The target is a TPR domain protein from Acaryochloris.

Target sequence: MALLLMLCSRVAIASENNLAGLIRQGQVHFQQGQYRDAIATFTQAILLNPDSATPYFYRGKVRFELEDDFGALEDFDDAVQRNARFAEAYLYRGSVRLSLGDQTNGLVDLRQAAGLFSQQGNQKEYQRAIQLIRQFNPDLTP

Starting nanobody (VHH) sequence: QVQLQESGGGLVQAGGSLRLSCAASGSHEGIYNVGWYRQAPGKQREFVAISIPFILLYAGSVKGRFTISRDNAKNTVYLQMNSLEPEDTAVYYCNVGDTKGGYWGQGTQVTVSA

Predicted complex (target, then binder):
């Protein structure tokens, strides 16, 4: 009984460490411009734990950098489905929707991101979201 | 008070390139965000490219062909337009701003002939 519980705990700890390690490895690939390796590594993280929002988000960011808007949109959709309070995933999904000409839903996502960033005390990301929204309503006069 | 001057427009054959410039002068706290927009005859103004910190966003119709950039030392923003198509014919406007507000240029005509 105790040995089985200890083995289960070690497997759970190793699995969380492997997920975090794959995410860090994928981010390093992304920073180095190794986009195909980054996608492959985040895909491994997804296969290890398909309920985690984070690897979908980062794979979507790589696809966004590669101008794969539909692939990025799919990944950001999957990220927000797994974590509805993932502010940065809404920021990027909104950005992709704007790029695809879906201004209505894009702005809805950007406002959701701004609200979440504000609630989370992330003033820098809040300003990014607000300034992007302003770029689609630029005819404000004093 | 910021004043914007667009330049670099003109007539070009399809497949050609143009580089638009948007020079900012006057009192401001530096350029935080930049947008390029265009308006074709009989159509509403649409975004072309937007740059804010850590996000570059292009309209799908220009992605891969147009590049937004900036030179902070000259307070100037650029739009490099490659592989131009007749459908790119429009008046192009820049919008630049700081965290307090944005300003519009007067526009520059780009005409792409077949």
């Amino acid at each position: 009984m105790a040995l089985l519980l200890m083995l289960c705990s070690r497997v759970a700890i190793a699995s969380e460490n492997n997920l975090a390690g794959l995410i860090r490895q994928g981010q390093v690939h992304f920073q180095q411009g190794q986009y195909r390796d980054a996608i492959a590594t985040f895909t491994q993280a997804i296969l290890l734990n398909p309920d985690s929002a984070t690897p979908y988000f980062y794979r979507g960011k790589v696809r966004f950098e590669l101008e794969d808007d539909f692939g990025a949109l799919e990944d950001f959709d999957d990220a927000v489905q797994r974590n509805a309070r993932f502010a940065e995933a809404y920021l990027y999904r909104g950005s992709v929707r704007l790029s695809l000409g879906d201004q209505t839903n894009g702005l809805v996502d950007l406002r959701q991101a701004a609200g979440l960033f504000s609630q989370q005390g992330n003033q820098k990301e809040y300003q990014r979201a607000i300034q992007l929204i302003r770029q689609f309503n630029p005819d404000l006069t004093p | 008070q910021v004043q914007l001057q667009e330049s670099g427009g003109g007539l070009v054959q399809a497949g050609g390139s143009l580089r638009l410039s948007c020079a900012a002068s006057g009192s401001h706290e530096g350029i935080y965000n930049v947008g390029w927009y265009r308006q074709a005859p009989g159509k509403q103004r649409e975004f072309v490219a937007i740059s804010i910190p850590f996000i570059l966003l292009y309209a799908g119709s220009v992605k891969g062909r147009f590049t937004i950039s900036r030179d902070n030392a000259k307070n100037t923003v650029y739009l490099q337009m490659n592989s131009l198509e007749p459908e790119d014919t429009a008046v192009y406007y820049c919008n630049v701003g700081d965290t307090k507000g944005g300003y519009w240029g007067q526009g520059t005509q780009v005409t792409v002939s077949a």

Every gain, loss and neutral effect described here, like every structure, is computed rather than measured.

The first design, Asn33Gly/Gly102His in the binder's sequential numbering, is predicted to bind better than the start. In CDR1, Gly33 gives up the hydrogen bond that Asn33 makes to target Gln131. In CDR3, where Gly102 has no lasting contact, His102 lies against target Arg134, Gln135 and Pro138. Elsewhere, binder Arg45 gains a salt bridge with target Asp139, and binder Ile52 and Asn95 reach target Gln135, the latter by a hydrogen bond. Binder Ile55 loses target Arg128, and binder Thr99 loses its backbone hydrogen bond to target Arg134. The histidine ring plausibly adds useful surface, but the two substitutions cannot be separated. Both enter the working design.

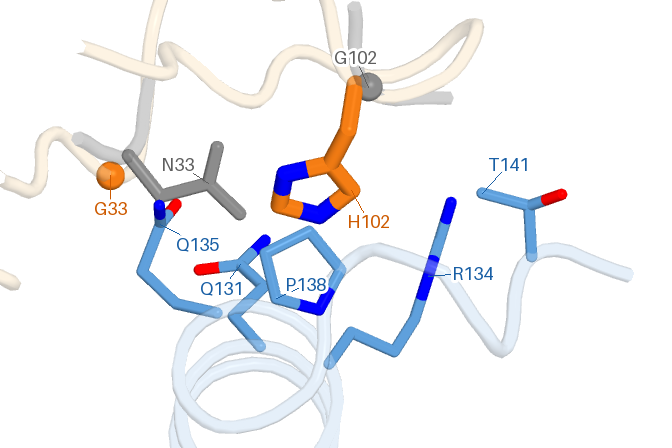
Asn33Gly/Gly102His, with old side chains in gray, new ones in orange, and target residues including Gln131, Arg134, Gln135 and Pro138 in blue. Throughout, dashed lines are the polar contacts of just the one model drawn; the text counts only contacts that most of the models share.

Ile50Glu/Tyr58Asp, both in CDR2, is predicted to be very damaging. Binder Ile50 rests on target Gln135 and Phe136, and the Tyr58 backbone hydrogen-bonds to target Ser99, but the acidic variant cannot be placed reliably. Burying a carboxylate beside a phenylalanine is one likely cost. Neither substitution is kept.

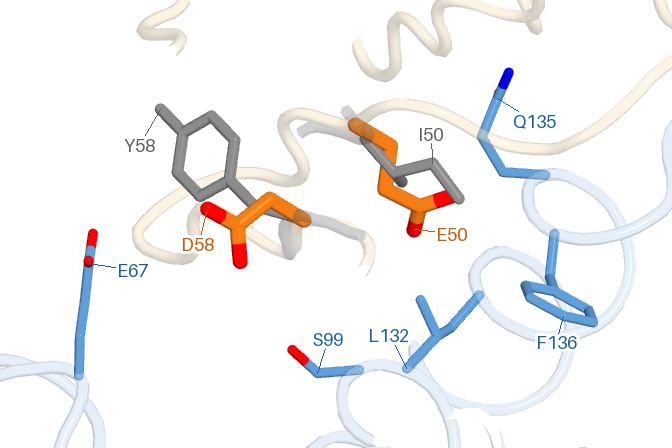
Ile50Glu/Tyr58Asp laid onto the earlier design's pose, near target Ser99, Gln135 and Phe136.

With Gly35Leu/Gly97Asp, the nanobody is far less likely to bind, by the model. These glycines, in CDR1 and CDR3, only graze target Gln135, and replacing them leaves no dependable binding mode. There may be too little room for side chains here, and both glycines stay.

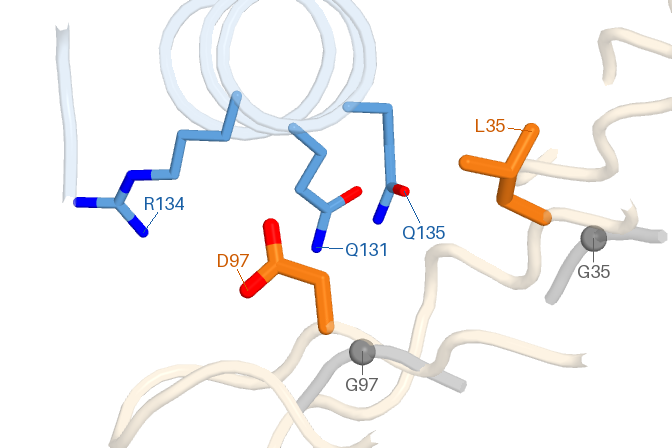
Gly35Leu/Gly97Asp with target Gln131, Arg134 and Gln135.

Val34Ala/Ile55Leu is superior by the score and becomes the working design. CDR1 position 34 has only marginal contact with target Gln135 as either residue. In CDR2, Ile55 meets target Leu91, Tyr92 and Leu132, while Leu55 keeps the latter two. Binder Lys63 also gains packing against target Asp69. These small shifts do not clearly explain the gain or show which substitution supplies it.

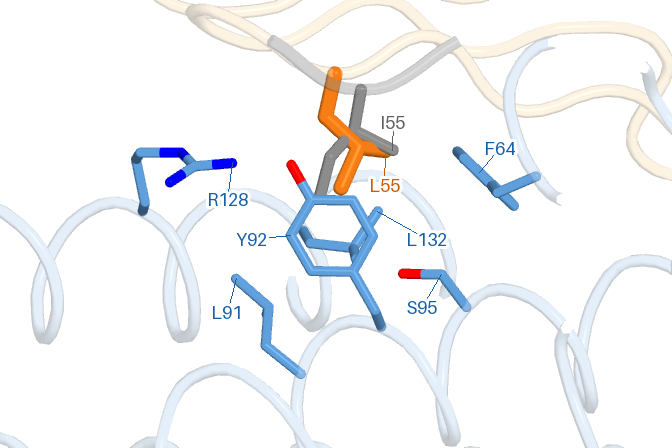
Ile55Leu among target Leu91, Tyr92 and Leu132.

Tyr32Phe/Phe54Leu is predicted to be tolerated, with no clear change. In CDR1, Phe32 sits against target Gln131 as the tyrosine does, suggesting that the hydroxyl adds little. In CDR2, Leu54, like Phe54, merely brushes target Tyr92 and Arg128, so there seems to be little contact to lose. The working design is unchanged.

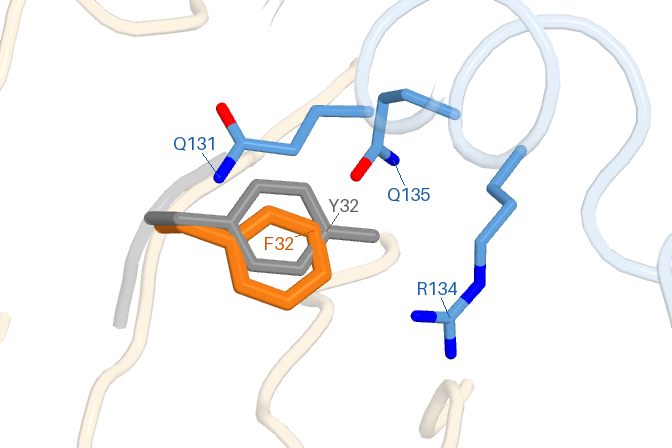
Tyr32Phe beside target Gln131, Arg134 and Gln135.

The Ala34Val/Ile52Arg design is predicted to bind far worse and is dropped. Ile52 in CDR2 fits against target Arg128, Gln131 and Leu132, whereas the variant has no well-defined position on the target. Val34 is compatible with the interface in earlier designs, so the arginine is the likelier cause. It would replace a hydrophobic contact with a positive charge next to target Arg128.

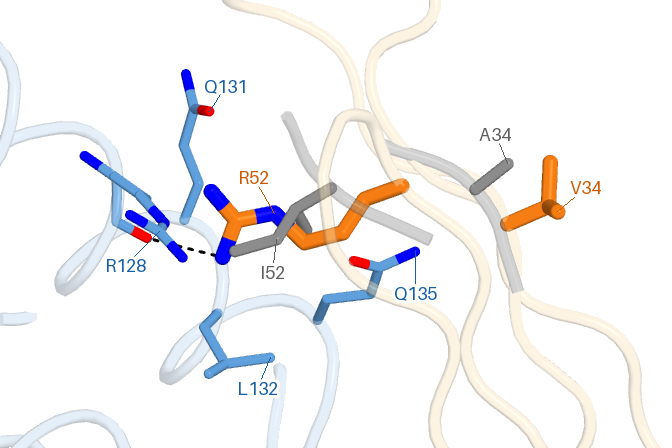
Ala34Val/Ile52Arg with target Arg128, Gln131, Leu132 and Gln135.

Tyr32Met/Val96Ala is far inferior by the score. Binder Met32 still leans on target Gln131, and CDR3 position 96 stays at the fringe of target Gln135, so the contacts do not account for the drop. Losing the ring at 32 could matter, as could losing support for CDR3 from the valine. The pair is not carried forward.

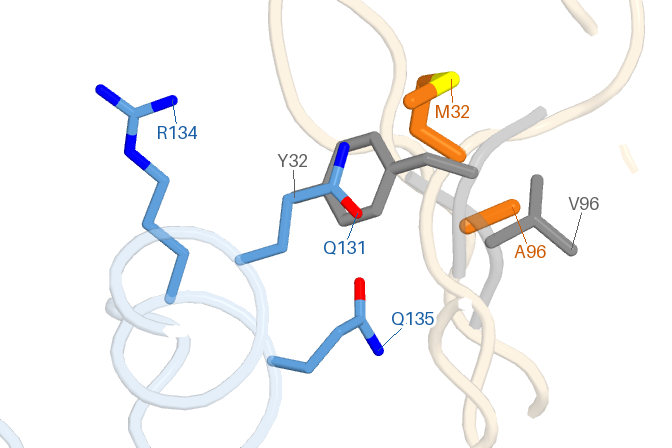
Tyr32Met/Val96Ala near target Gln131, Arg134 and Gln135.

Leu57Ile on its own is predicted to bind about as well as the working design. Leu57 in CDR2 covers target Phe64, Ser95 and Leu98, while Ile57 touches target Ser95 and Leu132. Binder Leu55 makes the opposite exchange, leaving target Leu132 for Phe64. The two aliphatic side chains appear able to share this surface in either arrangement. Leu57 is retained.

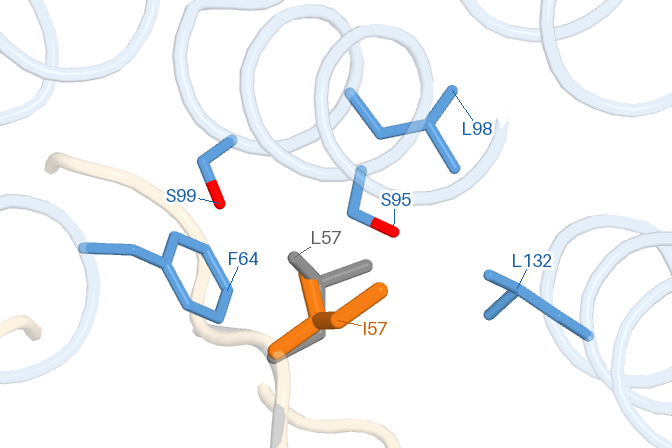
Leu57Ile against target Phe64, Ser95, Leu98 and Leu132.

Tyr32His leaves the nanobody about as likely to bind, by the model. The packing of binder Tyr32 against target Gln131 gives way to a backbone hydrogen bond with the same residue. Together with the phenylalanine design, this suggests that position 32 accepts several kinds of ring. The working design keeps tyrosine.

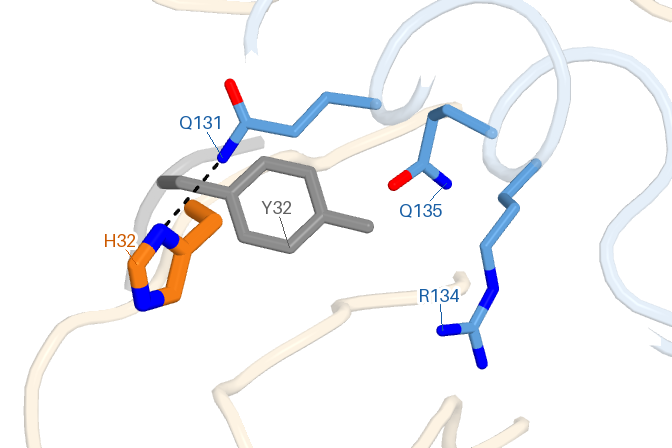
Tyr32His next to target Gln131, Arg134 and Gln135.

For Ile50Phe/Leu55Arg, the prediction is much worse binding. Binder Ile50 contacts target Gln135 and Phe136, and Leu55 contacts target Tyr92 and Leu132, but no convincing complex emerges once both change. Phenylalanine may be too bulky for the first site, and arginine would bring charge to the largely nonpolar second. Both substitutions are discarded.

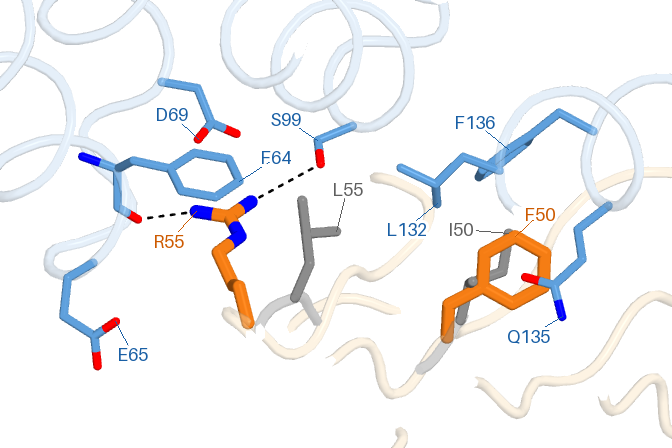
Ile50Phe/Leu55Arg with target Phe64, Leu132, Gln135 and Phe136.

Tyr32Phe/Leu57Tyr is predicted to be strongly damaging and is set aside. Placement on the target becomes uncertain, so no new contacts can be assigned. Since Phe32 is tolerated alongside Leu54, suspicion falls on binder Tyr57. Its long, rigid ring may not fit where leucine nestles against target Phe64, Ser95 and Leu98.

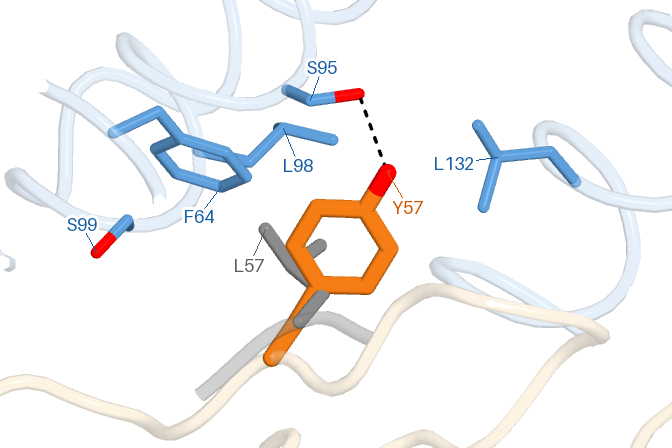
Leu57Tyr beside target Phe64, Ser95, Leu98 and Ser99.

By the model, Ile50Leu/Asn95Thr is much less likely to bind. Both binder positions address target Gln135, Ile50 by packing and Asn95 in CDR3 by a hydrogen bond, and the variant finds no reliable fit. Leucine branches differently from isoleucine, and threonine has a shorter reach than asparagine, so either could upset a close match around that glutamine. The working design stands.

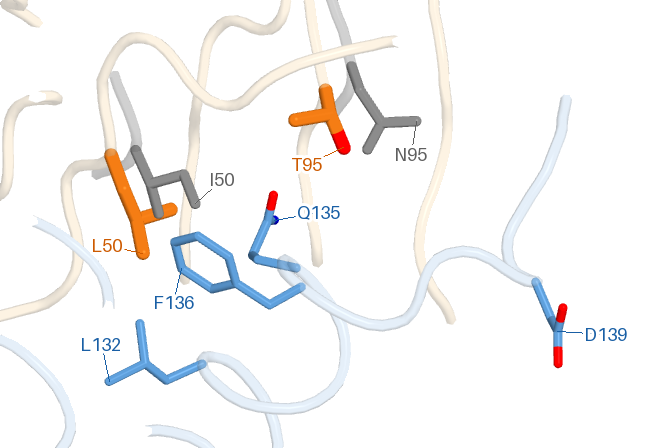
Ile50Leu/Asn95Thr with target Leu132, Gln135, Phe136 and Asp139.

Gly35Ala/Leu57Tyr gives a design that is greatly inferior by the score, and it is not adopted. Its binding mode is unresolved, as in the other Tyr57 design, which fits a poor match between tyrosine and the surface around target Ser95 and Leu98. A methyl group at binder position 35, close to target Gln135, may also contribute.

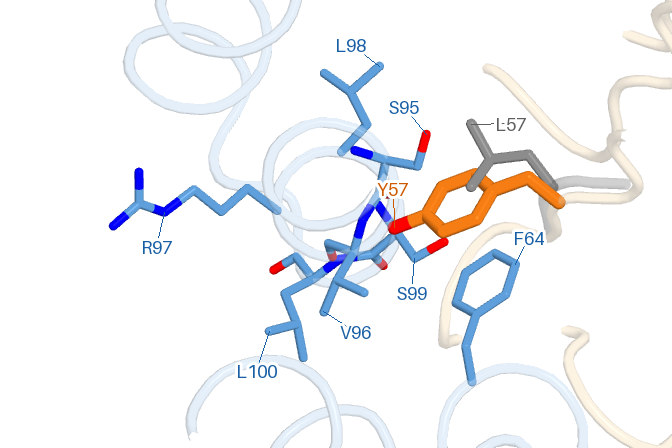
Leu57Tyr laid onto the earlier design's pose, with target Phe64, Ser95, Leu98 and Ser99.

Leu57Ile/Gly97Leu is predicted to bind much worse. Binder Ile57 and Leu55 swap target partners just as they do with the neutral Leu57Ile alone, which points to Gly97Leu as the cause. Binder Leu97 gains contact with target Gln131, so lost packing is not an evident explanation. CDR3 may need the small size or backbone freedom of glycine, a reading that also fits the Asp97 design. Neither substitution is retained.

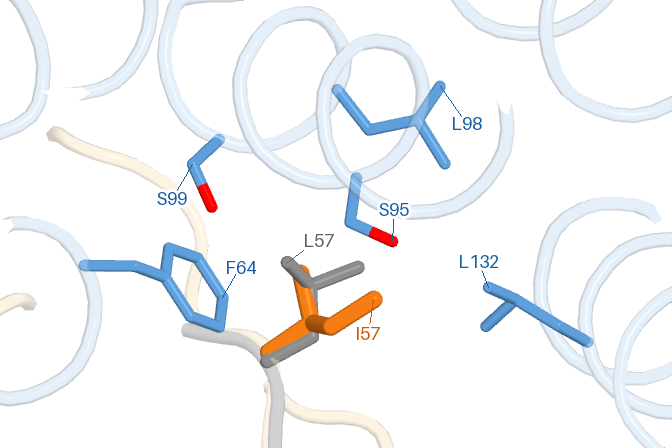
Leu57Ile near target Phe64, Ser95, Leu98 and Leu132.

The single substitution Leu57Arg is predicted to be severely damaging. Leucine's fit against target Phe64, Ser95 and Leu98 is replaced by no trustworthy arrangement at all. With isoleucine tolerated and both tyrosine designs faring badly, binder position 57 seems to need a medium-sized, uncharged aliphatic side chain. Leucine stays.

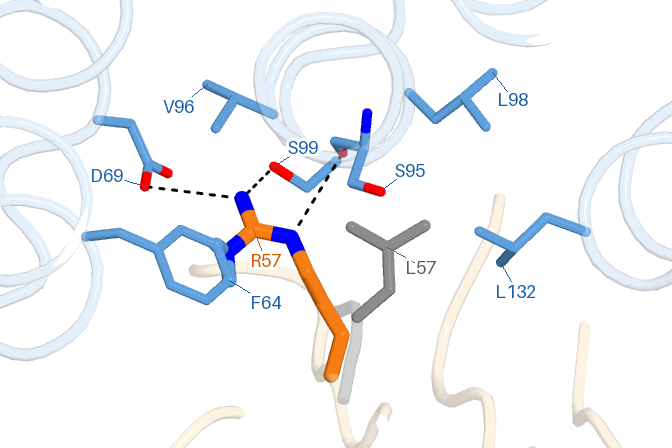
Leu57Arg among target Phe64, Asp69, Ser95 and Leu98.

Ile52Asn/Asn95Ile makes binding far less likely, by the model, and is rejected. It puts a polar amide where binder Ile52 meets target Arg128, Gln131 and Leu132, and removes the amide with which binder Asn95 can hydrogen-bond to target Gln135. The complex is no longer predicted with confidence, and either reversal of polarity could be responsible.

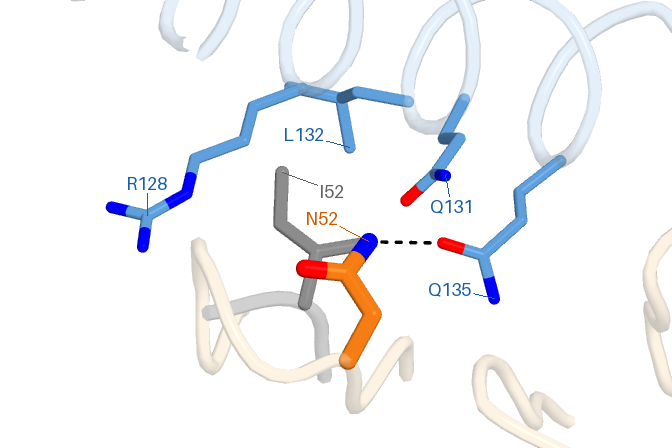
Ile52Asn with target Arg128, Gln131, Leu132 and Gln135.

Phe54Trp is predicted to be advantageous and joins the working design. Where Phe54 in CDR2 only skims target Tyr92 and Arg128, Trp54 lies against target Leu91, Tyr92, Arg128 and Leu132 and hydrogen-bonds to the Arg128 backbone. Binder Ile50 also picks up target Leu132, and binder Leu55 picks up target Phe64. The larger indole apparently spans a gap that phenylalanine and leucine leave open, and it has an NH donor that both lack.

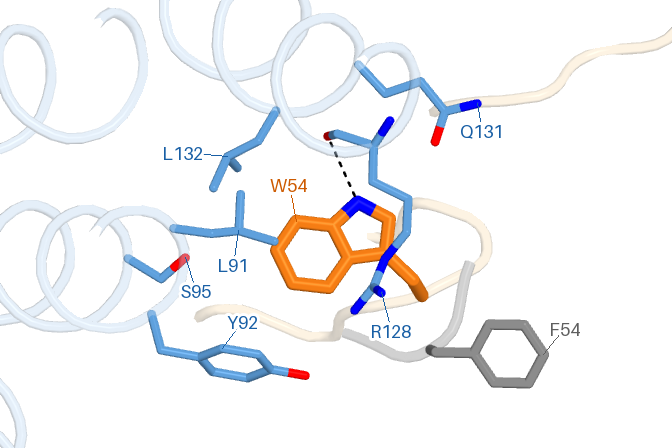
Phe54Trp with target Leu91, Tyr92, Arg128 and Leu132.

The best design overall carries Asn33Gly/Val34Ala/Phe54Trp/Ile55Leu/Gly102His. It is predicted to bind far better than the starting nanobody, and its interface is modelled with confidence.

Final sequence: QVQLQESGGGLVQAGGSLRLSCAASGSHEGIYGAGWYRQAPGKQREFVAISIPWLLLYAGSVKGRFTISRDNAKNTVYLQMNSLEPEDTAVYYCNVGDTKGHYWGQGTQVTVSA

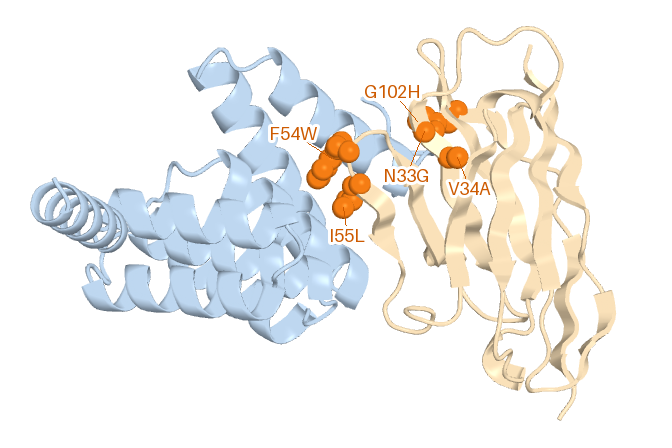
The whole final complex, with the target in pale blue, the binder in pale orange and the side chains that differ from the start as orange spheres.

For this target, the predictions favor a hydrophobic CDR2 laid across the helices. Binder position 54 does best as tryptophan, reaching target Leu91, Tyr92, Arg128 and Leu132. Around it, the favored side chains are aliphatic: Ile50 and Ile52 against target Leu132 and Gln135, Leu55 against target Phe64 and Leu132, and leucine or isoleucine at 57 beside target Ser95.

They also favor polar partners for target Gln135, which hydrogen-bonds with binder Tyr37, Asn95 and the Ala34 backbone. Nearby, binder His102 covers target Arg134, Gln135 and Pro138, and a ring-bearing residue at binder position 32 meets target Gln131. The framework supplies further contacts, although no substitution tests them. Binder Arg45 and Trp104 engage target Asp139, binder Phe47 rests on target Leu98, Ser99 and Phe136, and binder Lys63 pairs with target Asp69. Target Ser99 also hydrogen-bonds with the binder backbone at Tyr58 and Gly60.

The predictions argue against charged or polar residues at binder positions 50, 52, 55 and 57, aromatic rings at 50 or 57, side chains in place of Gly35 or Gly97, and replacement of Asn95. Even the mild-looking pairs Ile50Leu/Asn95Thr and Tyr32Met/Val96Ala are strongly disfavored. The evidence is most direct for Leu57Arg and Gly97Leu, while the other cautions rest on substitutions made in pairs.